Student: The target is an avidin family protein, possibly a single domain of it.

Target sequence: MSIYVSTSSAHVVLERWSIREAGNGQRHFVGFSILDCDGRVSTPIRSFDPVARTGTTASGSTYQLVGRAGHDKDAEYVWSHAAKAWNIETWKDVTQDLVPDWRQGLAVDKPVQDD

Starting minibinder sequence: VNSLYELIFLFKFDHISKKGEKYTVEVWRTSDGRYYVDFTDENGLIFNIEILKNPITGEYYLSDESFKRSNDPLIVEIFKAVVKRLKQ

Co-folded model of the target and the binder:
């Protein structure tokens, strides 16, 4: 079990994100952290709202997934490191299962249509 | 911030890379004229590139973000395969 002690920001905003499920059933957010300007992998997800695309994780951090799902090289590097550290031998991508509309980013508001 | 846009499915095809890896490629167009290309490997991983069309010349090109990955031969292969089909 990895529980991290948060020393500062508990809010993480990911783009080019995905959701991965380890063989033990735990799920993780993977993506590029806009605020940190680096790849990020979450501790196990505790809750996830697929409509709002928000979640909380074991570390107490909150996550907002923005834009469409994707693949980020920096996040992949972090994932490979984290999987080794956490002894995750098998995993699968569950993004499409959990967020069927993953191809669209969330709408905060629709643009007002000018006539 | 993310604006809502409509996605229009255009076409889908299988691509086999030079290394023999199989991808399912889907091409979608946004209502603002961009082309999203999603390709999924055999493990379920989703990869994306974005293709733009010059409205004056009609030439297709990778977005700046996607071009940064063009050192990967797979990105160039997918781009070419998609553009060929867009021109049909």
């Amino acid at each position: 079990m990895s529980i991290y002690v948060s020393t500062s920001s508990a809010h993480v905003v990911l783009e080019r994100w995905s959701i991965r499920e380890a063989g033990n059933g735990q799920r993780h957010f993977v993506g590029f952290s806009i605020l940190d300007c680096d790849g990020r992998v979450s501790t196990p997800i505790r809750s996830f709202d697929p409509v709002a695309r928000t979640g909380t994780t074991a570390s107490g951090s909150t996550y907002q997934l923005v834009g469409r799902a994707g693949h980020d090289k920096d996040a992949e590097y972090v994932w490979s490191h984290a999987a080794k550290a956490w002894n995750i031998e098998t995993w699968k991508d569950v993004t499409q299962d959990l967020v069927p509309d993953w191809r669209q980013g969330l709408a905060v508001d629709k643009p007002v249509q000018d006539d | 911030v993310n604006s809502l846009y409509e996605l229009i499915f255009l076409f889908k095809f299988d691509h086999i890379s030079k290394k023999g890896e199989k991808y399912t490629v889907e091409v979608w167009r946004t209502s603002d004229g961009r082309y999203y290309v999603d390709f999924t490997d055999e493990n379920g991983l989703i990869f994306n590139i974005e293709i733009l069309k010059n409205p004056i010349t009609g030439e297709y090109y990778l977005s700046d973000e996607s071009f940064k990955r063009s050192n990967d031969p797979l990105i160039v292969e997918i781009f070419k395969a998609v553009v060929k089909r867009l021109k049909q």

Every structure and binding outcome here comes from prediction, and none has been measured.

The first design has two substitutions in the binder, L to P at position 7, in the first strand, and D to E at position 38, in the third. The starting design has no reliable docking position, so neither old residue has a known partner. Would you expect these to loosen the predicted hold?

Tutor: Yes, it loosens, and the starting design stays the incumbent. The variant does not dock reliably either. Proline lacks the backbone NH used in strand pairing and may disturb the sheet, but the two effects cannot be separated.

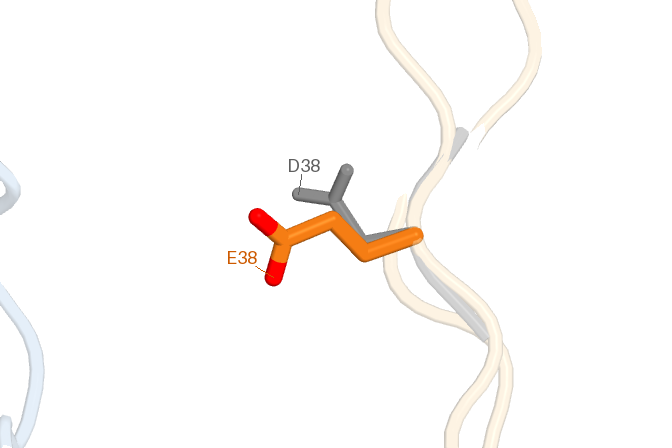
D to E at position 38, with the old binder laid onto the new pose and no target residue near enough to draw; close-ups show old side chains in gray, new ones in orange and target residues in blue. Each close-up shows one of several predicted models, with close polar atoms joined by dashes; the description keeps to bonds found in a majority of the models.

Student: Next are L to E at position 4, in a loop, and N to E at position 48, in the fourth strand, again with no known contacts. Claim: this design is a better predicted binder than the incumbent. Agree or disagree?

Tutor: Disagree; it is predicted to bind worse. Both substitutions add negative charge, but with no trustworthy pose, there are no contacts to explain the drop.

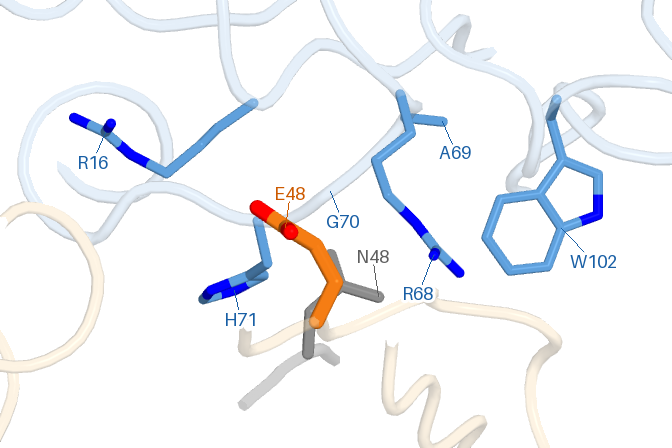
N to E at position 48, with target residues including R68, A69 and H71.

Student: True or false: N to L at position 48, alone, would favor predicted binding.

Tutor: False; it would disfavor it. Leucine gives up asparagine's hydrogen-bonding amide, which may matter, though the placement remains too uncertain to tell.

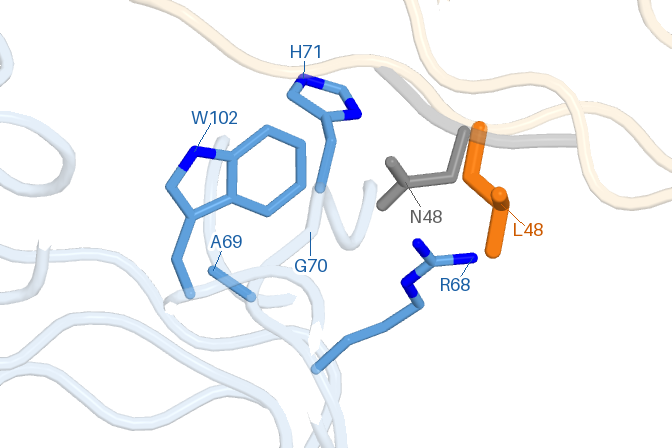
N to L at position 48, with the target's A69, G70 and H71.

Student: Also in the fourth strand, take L to H at position 45, where the leucine has no established partner. Does this variant lose predicted affinity?

Tutor: No, it gains, and becomes the incumbent. A credible pose appears, with the binder's H45 packing against the target's H71 and D93 and hydrogen bonding to both. Histidine's ring can donate and accept hydrogen bonds, so it probably anchors the binder at a polar patch that leucine cannot satisfy.

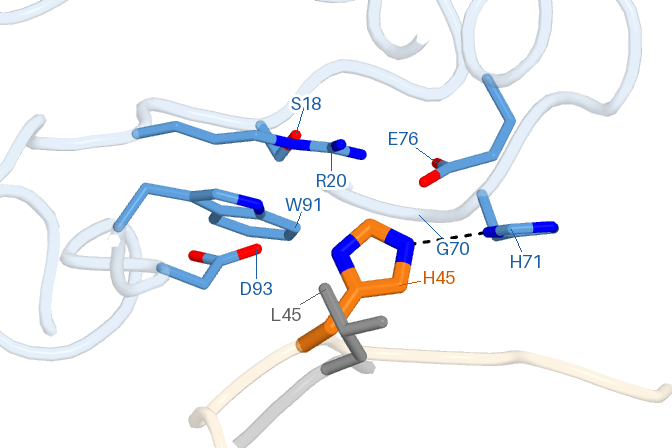
L to H at position 45, with target residues including H71, W91 and D93.

Student: Now S to A at position 3 and E to D at position 26. The binder's S3, in a loop, has no lasting contact, while its E26, in the second strand, forms a salt bridge with the target's R103. Does the pair leave predicted affinity intact?

Tutor: No, it drops sharply, and the pose becomes unreliable. Shortening the salt-bridging side chain is the natural suspect, although this design alone cannot assign blame.

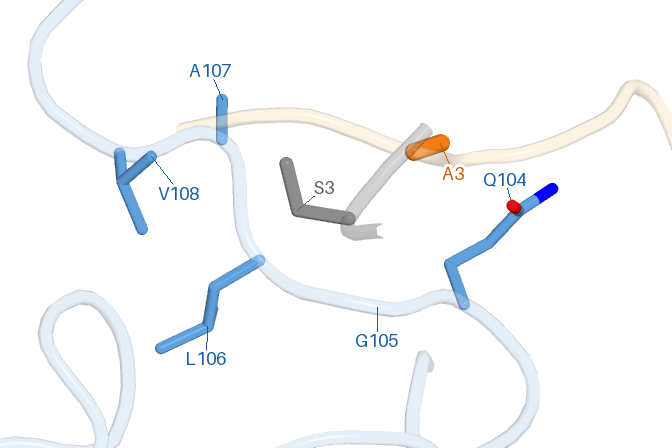
S to A at position 3, with the variant laid onto the earlier pose beside target residues Q104 to V108.

Student: The binder's loop residue Y5 only grazes the target's Q104 and G105. What happens to predicted binding with Y to T at position 5?

Tutor: It likely stays put, so the incumbent stands. Threonine still brushes the target's Q104. The ring apparently contributes little in this pose.

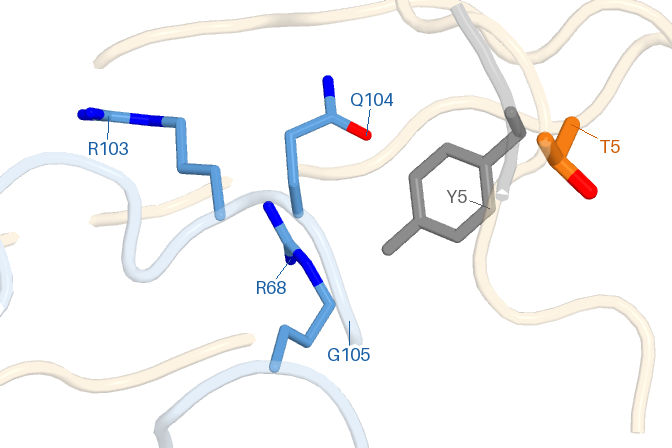
Y to T at position 5, with the target's R103, Q104 and G105.

Student: The binder's Y36, in the third strand, rests against the target's R68, and its F47, in the fourth, against the target's H71. Would you expect Y to F at position 36 plus F to Y at position 47 to loosen the modelled hold?

Tutor: No, it tightens, and both substitutions go into the incumbent. Each ring keeps its partner, and aromatic faces generally sit well against arginine and histidine. One hydroxyl is removed and another added, but the contacts do not reveal why that helps or which change matters.

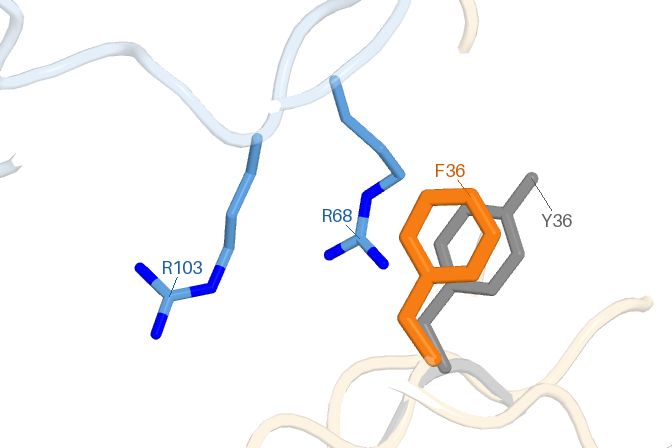
Y to F at position 36, with the target's R68 and R103.

Student: Consider E to V at position 26, replacing the partner of the target's R103. Claim: this is a better predicted binder than the incumbent. Agree or disagree?

Tutor: Disagree; it is predicted to bind far worse, and no dependable pose remains. Valine suits a strand but is short and uncharged, so the binder probably loses an important anchor on that arginine.

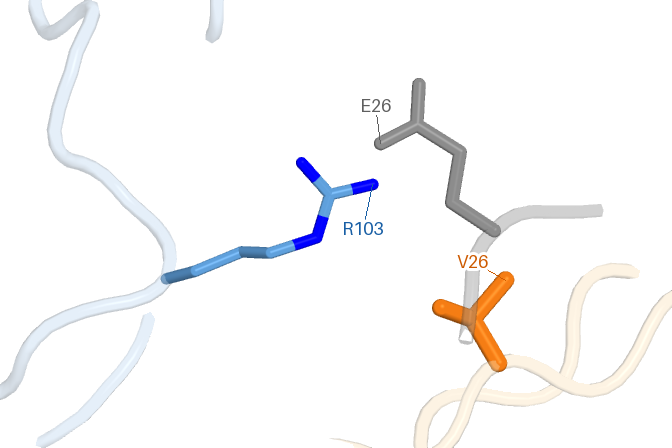
E to V at position 26, with the target's R103.

Student: The binder's L7 also lies against the target's R103. True or false: E to L's neighbor aside, L to E at position 7 would favor predicted binding.

Tutor: False; it would disfavor it. The glutamate forms a salt bridge with the target's R68 in place of the packing on R103. Arginine has a hydrocarbon stretch as well as a charged tip, and covering it with leucine seems worth more than this new ion pair.

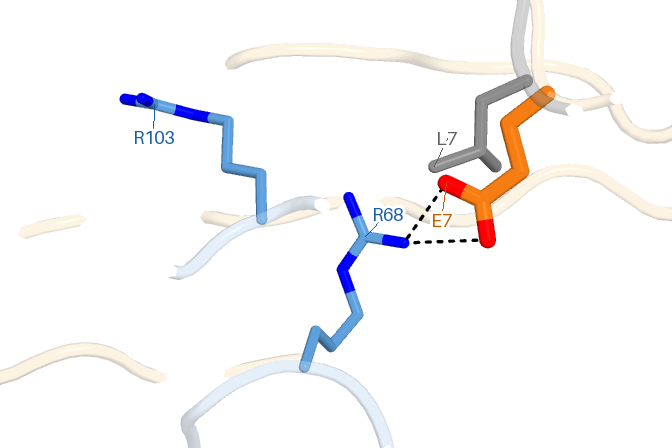
L to E at position 7, with the old binder laid onto the new pose beside the target's R68 and R103.

Student: Now comes E to D at position 26 by itself, again at the salt bridge to the target's R103. Does this variant lose predicted affinity?

Tutor: Yes, a great deal. Yet aspartate still makes the salt bridge, so the contacts alone do not explain the loss. Since valine also fares badly, I infer that the position needs glutamate's reach, probably along with its charge. A shorter acid may meet the arginine only with poorer geometry.

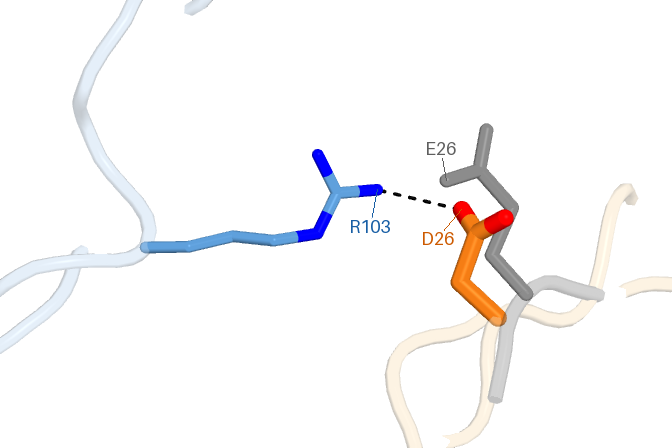
E to D at position 26, with the target's R103.

Student: The binder's T40, in the third strand, makes only glancing contact with the target's Q96. Does T to I at position 40 leave predicted affinity intact?

Tutor: It actually increases greatly, and this design is the new incumbent. Isoleucine packs against Q96, on a target helix. It keeps threonine's strand-friendly branching while adding nonpolar bulk, which probably fills a gap. Meanwhile, the binder's D38 loses a salt bridge to the target's R103; in this design it pairs with the target's R68.

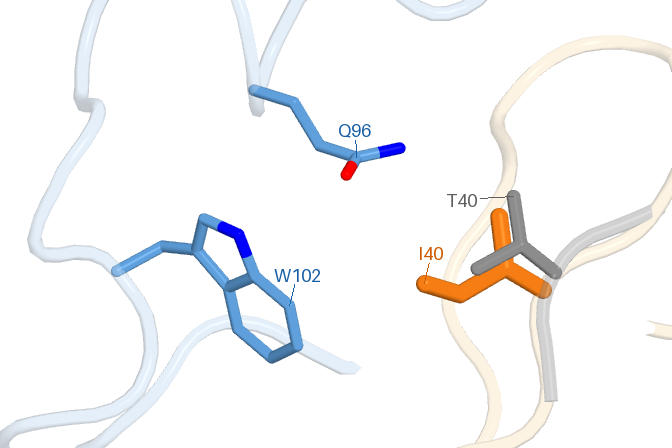
T to I at position 40, with the target's Q96 and W102.

Student: The binder's I46, in the fourth strand, nestles against the target's T95, Q96 and W102. What happens to predicted binding with I to K at position 46?

Tutor: It likely falls steeply, and the binder no longer docks convincingly. Lysine presumably brings a charge that is costly to bury into a spot suited to compact hydrophobic packing.

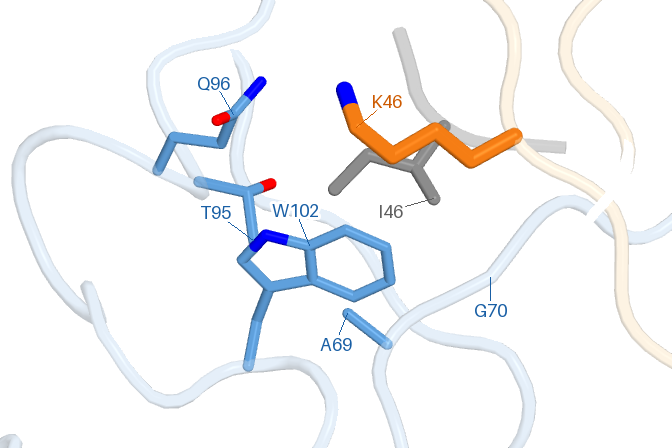
I to K at position 46, with target residues including T95, Q96 and W102.

Student: In the current incumbent, the binder's Y5 hydrogen bonds to the backbone of the target's G105. Would you expect Y to W at position 5 to loosen the predicted hold?

Tutor: No, the hold is about the same, and tyrosine stays. The tryptophan variant makes a backbone hydrogen bond with the target's Q104 instead, which may compensate.

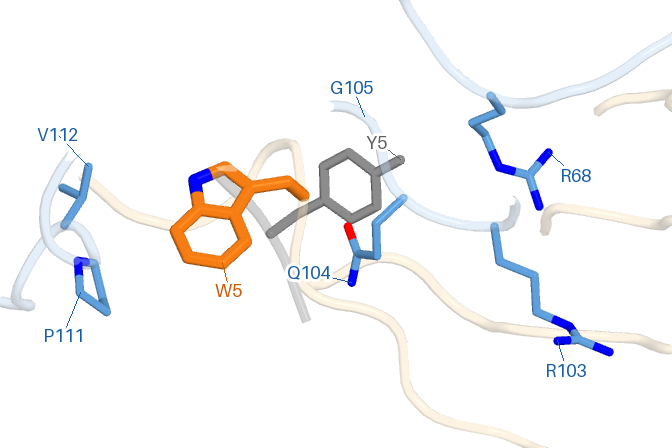
Y to W at position 5, with target residues including R103, Q104 and G105.

Student: The binder's L4 just skims the target's A107. Claim: L to Y at position 4 gives a better predicted binder than the incumbent. Agree or disagree?

Tutor: Disagree; it is predicted to be about equal, so leucine stays. Tyrosine merely grazes the target's V108, suggesting that extra bulk finds little to grip here.

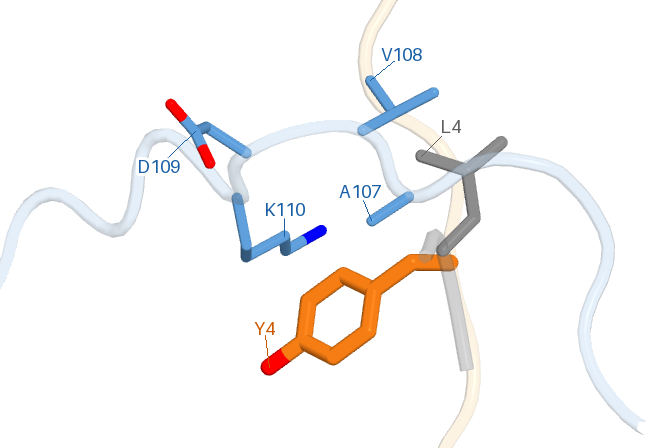
L to Y at position 4, with the target's A107, V108, D109 and K110.

Student: The binder's N2, in the same loop, lightly touches the target's G105, L106 and A107. True or false: N to S at position 2 would favor predicted binding.

Tutor: False; it would be essentially unaffected, and the incumbent stands. Serine brushes the target's D109. One faint contact replaces another, as might be expected near a chain end.

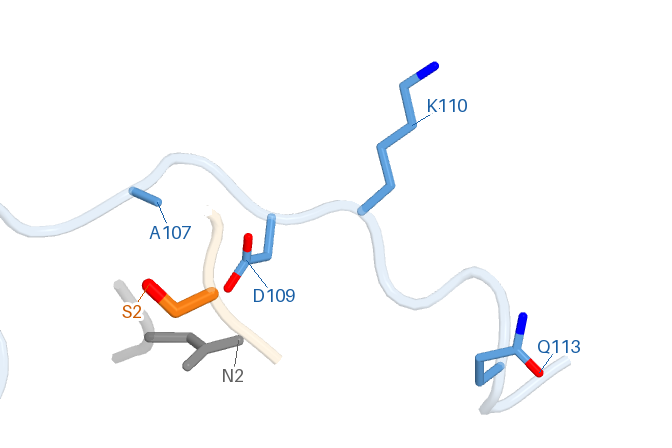
N to S at position 2, with target residues including A107 and D109.

Student: Take Y to H at position 5, replacing the residue bonded to the backbone of the target's G105. Does this variant lose predicted affinity?

Tutor: Yes, it loses affinity. Histidine only grazes the target's Q104, and the hydrogen bond is gone. The binder's D38 regains its salt bridge with the target's R103, evidently without making up the loss. That bond may matter in this pose, although threonine managed without it in an earlier incumbent.

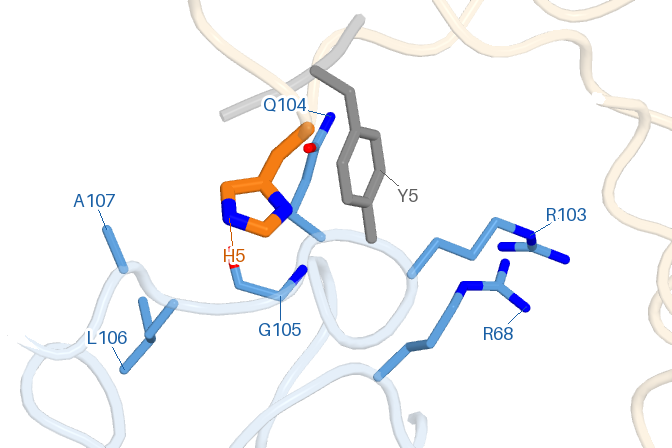
Y to H at position 5, with the target's R103, Q104 and G105.

Student: Does Y to E at position 5, replacing that same partner of the target's G105, leave predicted affinity intact?

Tutor: No, it drops a long way. Glutamate makes no lasting target contact, though the binder's D38 again pairs with the target's R103. The position may tolerate several neutral side chains but not an acid that fails to engage the target's loop.

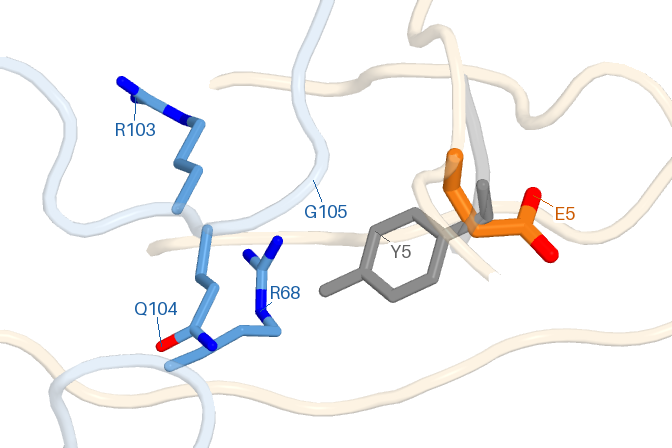
Y to E at position 5, with the target's R68, R103, Q104 and G105.

Student: Which design is best overall, then?

Tutor: The one carrying L to H at position 45, Y to F at position 36, F to Y at position 47 and T to I at position 40. It is predicted to bind far better than the start, with a confidently modelled interface.

Its sequence: VNSLYELIFLFKFDHISKKGEKYTVEVWRTSDGRYFVDFIDENGHIYNIEILKNPITGEYYLSDESFKRSNDPLIVEIFKAVVKRLKQ

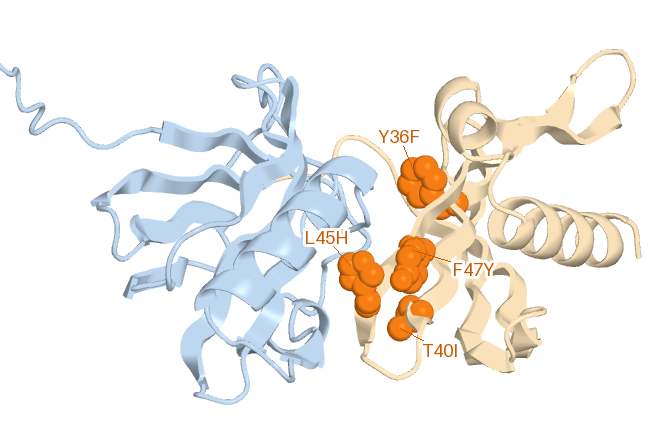
The whole final complex, with the target in pale blue, the binder in pale orange and side chains that differ from the start as orange spheres.

Student: What does this target want from a binder?

Tutor: The predictions favor a sheet with polar anchors beside hydrophobic packing. On the binder, they favor histidine at 45 to hydrogen bond with the target's H71 and D93, and isoleucines at 40 and 46 against the target's Q96, with 46 also covering T95 and W102.

For the target's R103, they favor glutamate at binder position 26, with leucine at 7 and the untested W28 packing against it. The target's R68 takes the binder's F36 and D38, and the target's H71 takes the binder's Y47, though the two ring substitutions are supported only together. The binder's N48 hydrogen bonds to the backbone of the target's A69, and its untested N43 and G44 add backbone hydrogen bonds with the target's D93 and Q96. Binder position 5 does best with tyrosine or tryptophan in the final pose, while the substitutions at 2 and 4 made singly change little.

The predictions disfavor shortening or neutralizing the binder's E26, putting lysine at 46, glutamate at 5 or 7, histidine at 5, or leucine at 48. Above all, they do not favor trading good packing for a salt bridge simply because the target offers an arginine.